The target is a bacterial RidA family protein: MINRISTPFSYSSAVVAGDSVFLGLHRGFGQSFTEQIHNTFSHLKETLNQLDIPLGNVVKVNVYLKHIKDLPEMEQVFFEYFEKDKFPARMTSTTDFFDSDCLLMIDGIAYKGLN

The starting binder is a nanobody, numbered sequentially rather than by an antibody scheme: QVQLVESGGGLVQPGGSLRLSCAASGFKNVFKPNSTSGWFRQAPGQGLEAVAAISGSGGSTYYADSVKGRFTISRDNSKNTLYLQMNSLRAEDTAVYYCAAARFPGSVNAEYYAYWGQGTLVTVSS

Computed backbone of the complex, before any changes:
Amino acid sequence: MINRISTPFSYSSAVVAGDSVFLGLHRGFGQSFTEQIHNTFSHLKETLNQLDIPLGNVVKVNVYLKHIKDLPEMEQVFFEYFEKDKFPARMTSTTDFFDSDCLLMIDGIAYKGLN
Amino acid sequence: QVQLVESGGGLVQPGGSLRLSCAASGFKNVFKPNSTSGWFRQAPGQGLEAVAAISGSGGSTYYADSVKGRFTISRDNSKNTLYLQMNSLRAEDTAVYYCAAARFPGSVNAEYYAYWGQGTLVTVSS
Repeated sequence: MINRISTPFSYSSAVVAGDSVFLGLHRGFGQSFTEQIHNTFSHLKETLNQLDIPLGNVVKVNVYLKHIKDLPEMEQVFFEYFEKDKFPARMTSTTDFFDSDCLLMIDGIAYKGLN
Repeated sequence: QVQLVESGGGLVQPGGSLRLSCAASGFKNVFKPNSTSGWFRQAPGQGLEAVAAISGSGGSTYYADSVKGRFTISRDNSKNTLYLQMNSLRAEDTAVYYCAAARFPGSVNAEYYAYWGQGTLVTVSS
């Protein structure tokens, strides 16, 4: 059983396979890292809401940063979006983006089941 | 196959208002909550400028500094339509306005927009 939240392009925002949800790229508007990261979380919540999944069901994230200097702020913002004992597994890396104004993207995996 | 069609342009006096509409056909997913769309403009002899963009949910927006507080982007996914409300119009707002759908969420760079309308002319003149 595979369901998709499609886009008009060659990728899906999410793919549901059984109880697992594979999240594609998510990115928000903004001139600053602060604006982009908060709007990226808004974009993630929008995708998850279409599936009736709370943000707390995200079990894995990858954070892609343009600049390593933004890592401390990224870490602080995670405390705003996840409960202290429910942080997802996380890997953070740096990369260049095709869009030169992009400062971060997030993808990940969510779990639909109840524990 | 996607067609985007702008409407609502025309001649208006400085300080006036216009509402642009962009109807999508042939591409049912253009204005779904998971896609970014926006408005661009091109004044005579100038390059394209991003005017406003909106996330799929409508919960996040971008506005160029030149239009902040005056223009409002919105979408009606049930009508497959994107809107631009333009208030307090100025002569420098005179341009051809284009609606477009982005390849990536959060982008305001025209190079990364894949589907474009043919444009509607807005002229602001006394």

All structures and effects described here are computed, not measured.

## Mutant 1: S35L/N109R

The predicted affinity with S35L/N109R far exceeds that of the starting design. In CDR1, S35 only grazes the target's P8, whereas leucine lies against its T7, P8 and F9. In CDR3, N109 hardly reaches target D99, while arginine forms a salt bridge with D101 in the same acidic loop. Both the added nonpolar contact and the charge pairing plausibly help, though their shares can't be separated. This mutant becomes the parent.

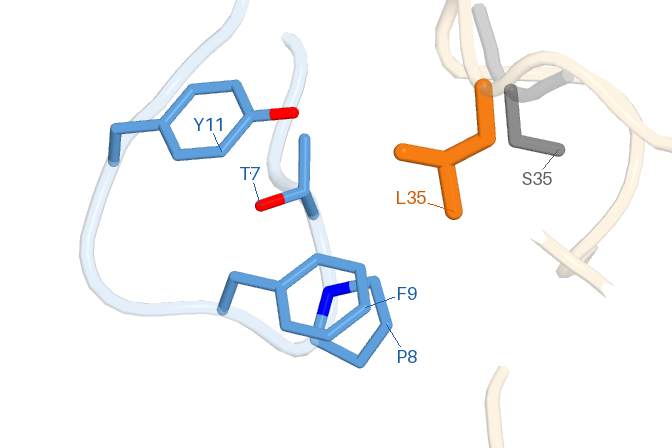
S35L beside target T7, P8, F9 and Y11, with the old side chain gray, the new one orange and target residues blue. Dashes in these pictures mark polar contacts in a single prediction; the text follows the consensus of the predictions, so the two can differ.

## Mutant 2: R103P

R103P is likely a large setback. Proline keeps this CDR3 position's contact with target F9 and its backbone hydrogen bond to target Y11, so the local contacts don't explain the drop. Elsewhere, hydrogen bonds from binder P33 to target S13 and binder S55 to target E46 disappear, perhaps because a stiffer loop seats the nanobody differently. The parent keeps R103.

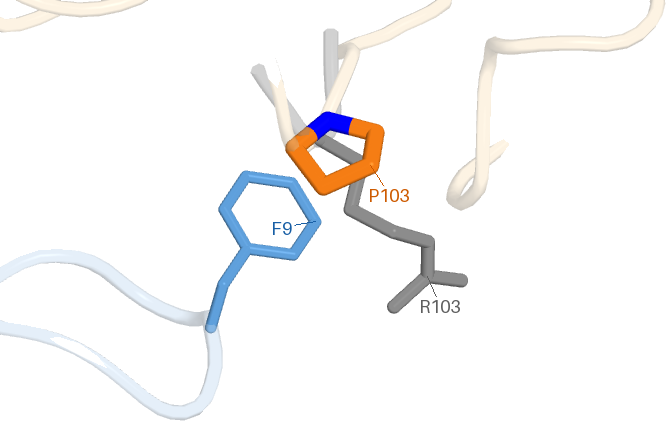
R103P next to target F9.

## Mutant 3: I54Y/A114L

With I54Y/A114L, the complex is expected to form less readily. Binder position 54 still only skims target F29, and leucine at 114 rests on target F9 as alanine does. The extra bulk finds no new partner, while binder N34 loses contact with target H43 and T47. Either replacement could be responsible, and neither is kept.

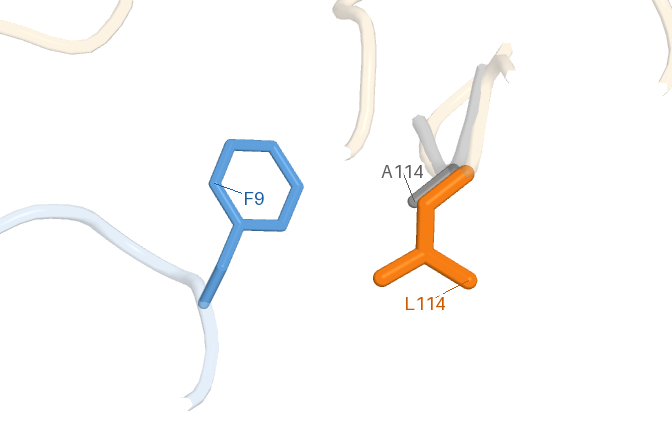
A114L with target F9.

## Mutant 4: G106K/Y112A

In the parent, G106K/Y112A seems highly unfavorable to predicted binding. No reliable complex emerges, so the clues come from the parent's CDR3. There, G106 makes a backbone hydrogen bond to target R27, and Y112 lies against target F98 and D99 while bonding to the F98 backbone. Lysine may crowd or repel the target's arginine, and alanine gives up both ring and hydroxyl. The pair is dropped.

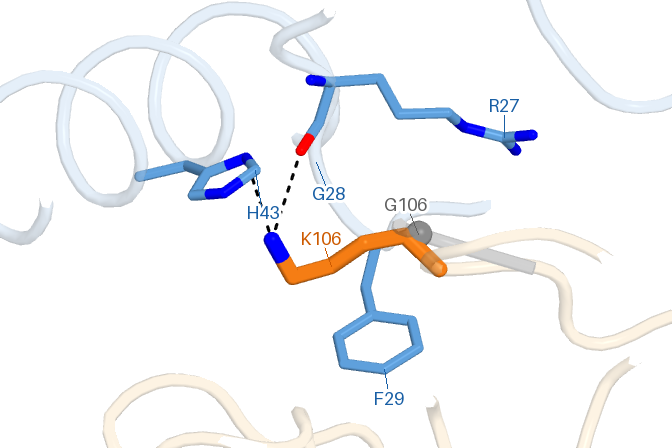
G106K among target R27, G28, F29 and H43.

## Mutant 5: G56R/G58R

The modelled affinity with G56R/G58R falls far short of the parent's, and the binding pose is uncertain. Both CDR2 glycines sit at the edge of E46 on a target helix. Arginine near glutamate sounds attractive, but this loop may lack room for long side chains or need backbone angles that favor glycine. Both glycines stay.

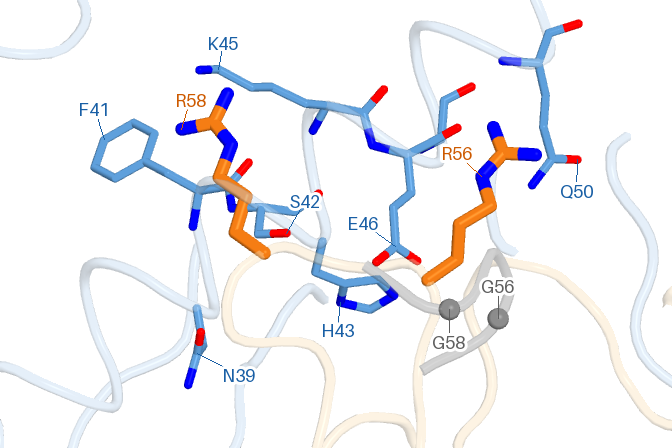
G56R/G58R laid onto the parent's pose, near target N39, F41, S42, H43, K45, E46, T47 and Q50.

## Mutant 6: F104P

F104P is likely a major step backward. In the parent, this CDR3 phenylalanine nestles against target Y11 and L25, while the mutant has no dependable placement. Proline removes the aromatic ring and restricts the backbone, and either change could undo the fit against this hydrophobic patch. F104 is retained.

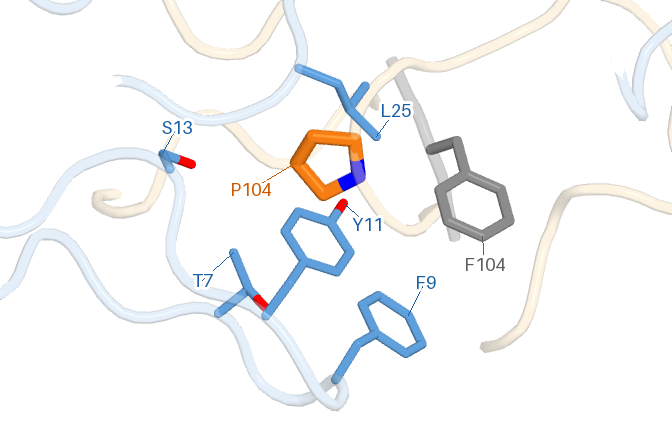
F104P overlaid on the parent's pose, with target T7, F9, Y11, S13 and L25.

## Mutant 7: T36A

If the binder takes T36A, its complex is predicted to form far less readily. The parent's T36, in CDR1, sits against the ring of target F29. Alanine lacks threonine's branching methyl and hydroxyl, and no convincing bound arrangement is found. Threonine may supply a close fit to that ring or support its own loop, and it stays.

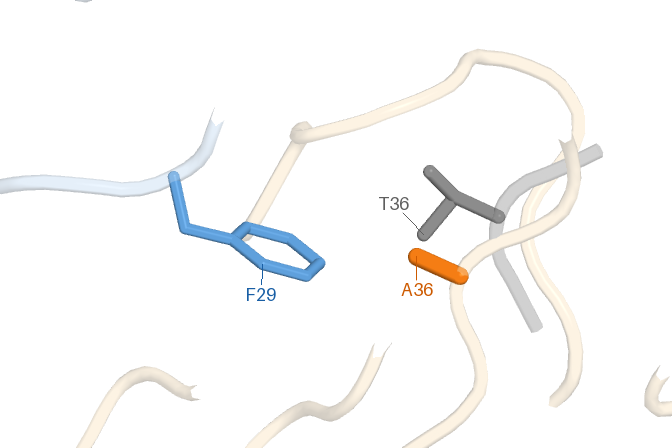
T36A beside target F29.

## Mutant 8: A102S/R103P

A102S/R103P appears very damaging to modelled binding. Serine at 102, like alanine, scarcely meets target F9, and proline again preserves the contacts at 103. Next door, however, binder F104 comes away from target Y11 and L25, suggesting a distorted CDR3. R103P alone already causes a large drop, so A102S need not be at fault. Neither is carried forward.

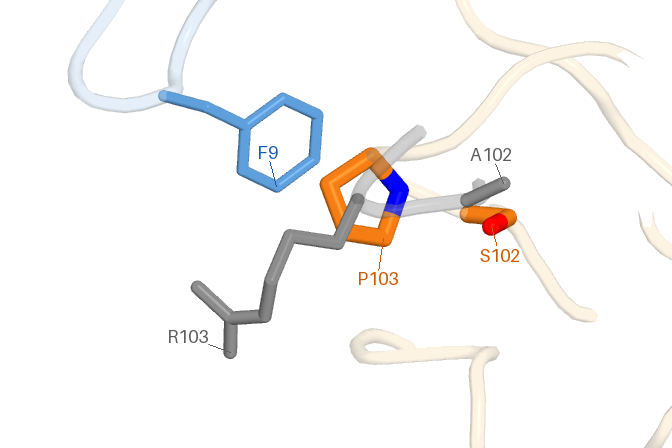
A102S/R103P near target F9.

## Mutant 9: T61A

The computed affinity with T61A roughly equals the parent's. Either side chain at this CDR2 position makes only glancing contact with target F29. Some contacts shift elsewhere, including loss of the hydrogen bond from binder P33 to target S13, which suggests that bond is dispensable. With nothing gained overall, the parent keeps T61.

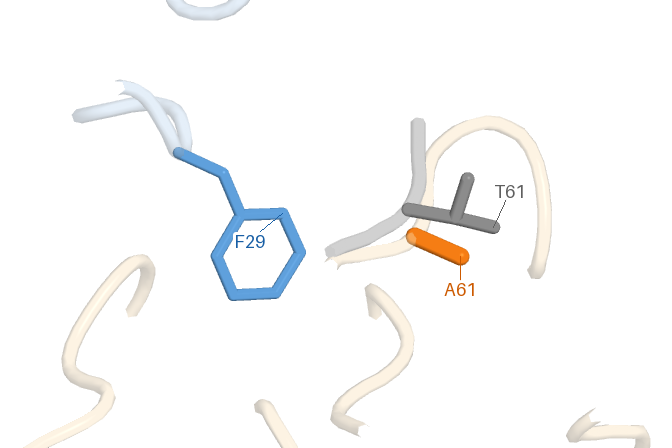
T61A with target F29.

## Mutant 10: G56D/S107D

G56D/S107D is likely a severe setback, and its pose can't be trusted. In the parent, G56 lies near target E46 and S107 hydrogen-bonds to target D99. Each replacement therefore puts a carboxylate beside another, and S107D also removes a hydroxyl donor. Repulsion is a reasonable guess, though position 56 may simply need glycine, since the mutant with arginine there also fares badly. The parent is unchanged.

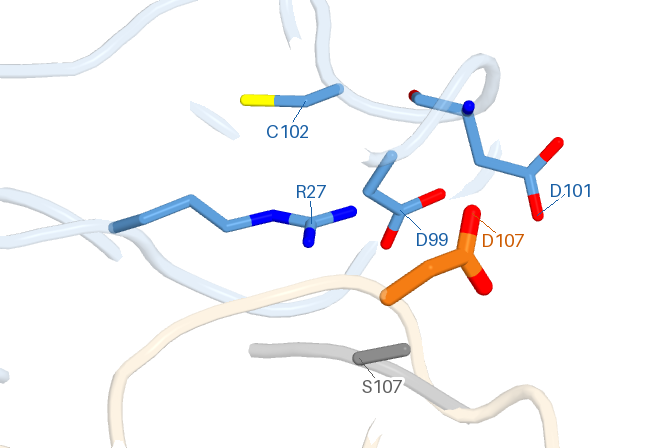
S107D placed on the parent's pose, among target R27, D99, D101 and C102.

## Mutant 11: S55K

With S55K, the complex is expected to form much less readily. The parent's S55 offers its small hydroxyl to target E46 in a hydrogen bond. Lysine could pair with that glutamate in principle, but no credible complex results, possibly because it is too long for the space beside the helix. Serine stays.

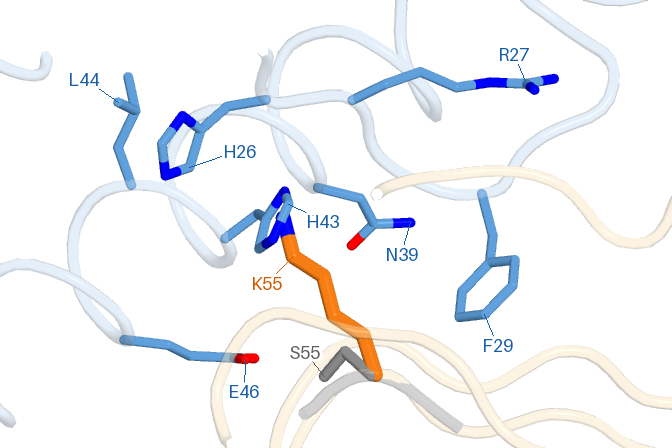
S55K superimposed on the parent's pose, with target H26, R27, F29, N39, H43, L44 and E46.

## Mutant 12: P33G/S57F

Placed in the parent, P33G/S57F seems favorable to predicted binding. Binder S57 engages only target E46. Phenylalanine gives up the side-chain hydrogen bond, keeps the backbone one, and spreads across target I5, E46, T47 and Q50. Glycine at 33 loses proline's backbone bond to target S13 and has no lasting contact, but neighboring binder N34 gains hydrogen bonds to target H26 and H43.

The ring's broader coverage is an appealing explanation, although a more flexible CDR1 may also contribute. Both replacements enter the new parent.

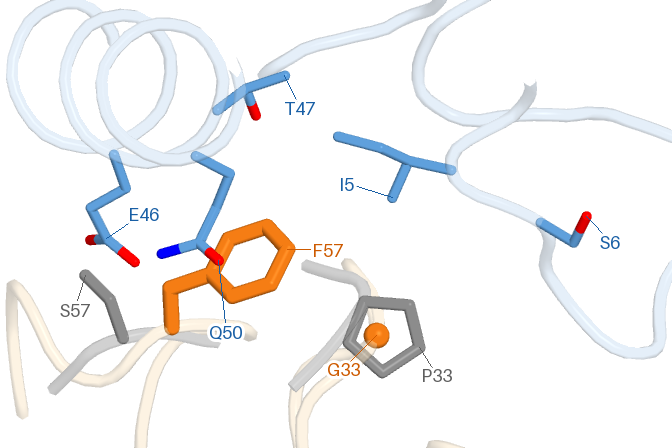
P33G/S57F with target I5, S6, E46, T47 and Q50.

## Mutant 13: G59S

The predicted affinity with G59S exceeds that of the new parent. Glycine offers only a backbone hydrogen bond to target E46. Serine keeps it, rests against E46, and uses its hydroxyl to bond with both that glutamate and the backbone of target S42. Binder G56 also gains a backbone bond to E46.

A small polar side chain apparently suits this helix face, enough to outweigh losses such as binder N34's bond to target H26 and binder F57's contact with target T47. This mutant is now the parent.

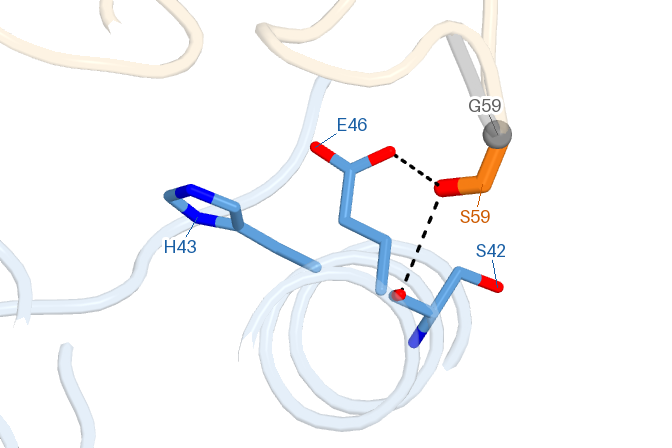
G59S beside target S42, H43 and E46.

## Mutant 14: F27I/T61L

F27I/T61L is likely a setback. In CDR1, F27 covers target S6, T7 and P8, whereas the shorter, branched isoleucine holds no stable contact. Position 61 remains on the fringe of target F29. Losing the ring is the more probable cause, although a cost from leucine can't be excluded. Both replacements are discarded.

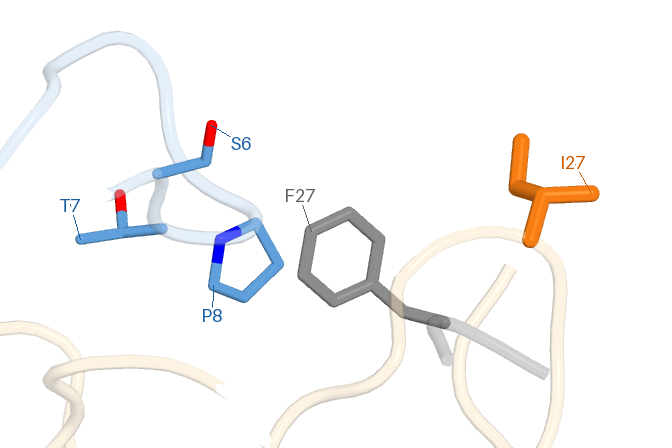
F27I alongside target S6, T7 and P8.

## Mutant 15: I54W

If the binder takes I54W, its complex is predicted to form far less readily. Tryptophan engages target F29 no more than isoleucine does, and CDR2 loses the hydrogen bonds from G56 to target E46 and from S59 to target S42. New contacts elsewhere don't compensate. Together with the I54Y mutant, this suggests that a large aromatic here disturbs the loop's seating. I54 stays.

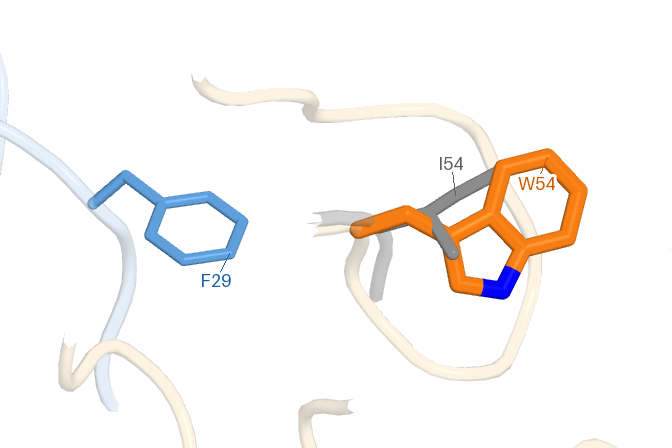
I54W near target F29.

## Mutant 16: S60W

S60W appears strongly unfavorable to computed binding. Serine only brushes target F29 and N39, and tryptophan does settle against F29. However, binder A53 loses its own contact with that ring, and binder S55 and G56 lose their bonds to target E46. The indole may gain its contact by displacing the rest of CDR2, and it is not kept.

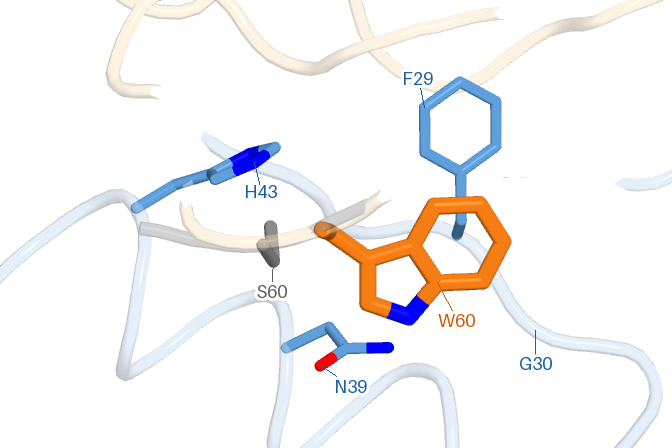
S60W among target F29, G30, N39 and H43.

## Mutant 17: R103S/R109E

The expected affinity with R103S/R109E trails the parent's by a wide margin. Serine at 103 retains the contacts with target F9 and Y11, while glutamate at 109 turns the salt bridge with target D101 into a meeting of negative charges. Repulsion is the obvious suspect. Still, R103P does badly with its local contacts intact, so losing R103 may matter too. Both arginines remain.

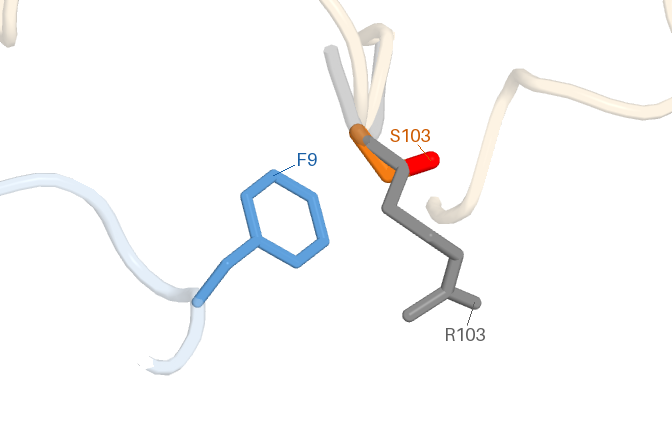
R103S next to target F9.

## Mutant 18: F57I/S60G

F57I/S60G is likely a step backward. Isoleucine at 57 holds on to target E46 but misses target I5 and Q50, which phenylalanine reaches. Position 60 has little contact before or after. Binder S55 and G56 also lose their bonds to E46, as does S59 with target S42. Reduced coverage, a looser backbone or both could be responsible, and the parent stands.

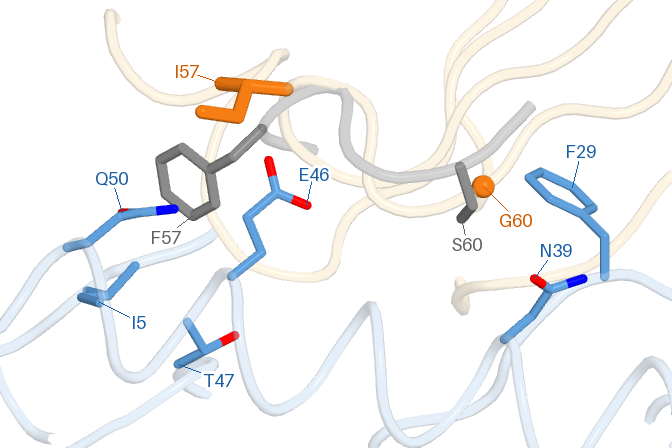
F57I/S60G with target I5, F29, N39, E46, T47 and Q50.

## What the target wants

The best design carries P33G/S35L/S57F/G59S/N109R and is predicted to bind far better than the start, with a confidently modelled interface: QVQLVESGGGLVQPGGSLRLSCAASGFKNVFKGNLTSGWFRQAPGQGLEAVAAISGFGSSTYYADSVKGRFTISRDNSKNTLYLQMNSLRAEDTAVYYCAAARFPGSVRAEYYAYWGQGTLVTVSS

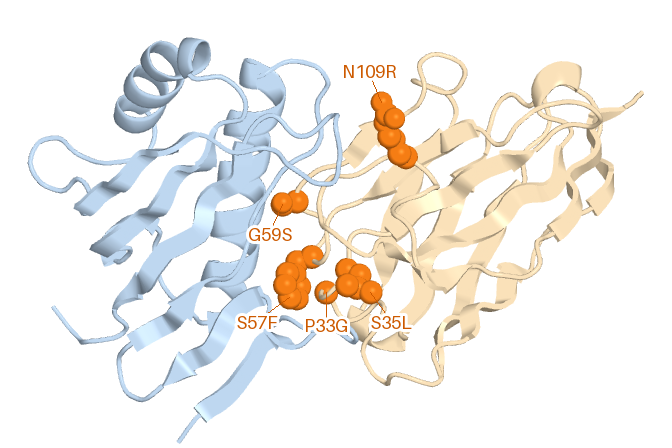
The whole final complex, with the target pale blue, the binder pale orange and side chains that differ from the start as orange spheres.

Along the target's S6 to F9 stretch, the predictions favor nonpolar coverage: an aromatic ring at binder position 27 and leucine at 35, joined by binder R103, A114 and Y115. Target F29 is already met by binder T36, A53, Y62 and V108, and trimming T36 to alanine is strongly disfavored.

At the helix bearing target E46, they favor a CDR2 that hydrogen-bonds through its backbone and small hydroxyls. That means serines at 55 and 59 and glycines at 56 and 58, with phenylalanine at 57 reaching target I5 and Q50.

At the target's F98 to D101 loop, they favor aromatics at binder positions 104 and 112 against F98, a neutral donor at 107 for D99, and a positive charge at 109 for D101. Several of these preferences rest on paired replacements, so their individual weights are uncertain.

The predictions argue against proline at binder positions 103 or 104, acidic side chains facing the target's carboxylates, and large aromatics at 54 or 60. They also disfavor long basic side chains in place of CDR2's small residues, even where the charge looks complementary.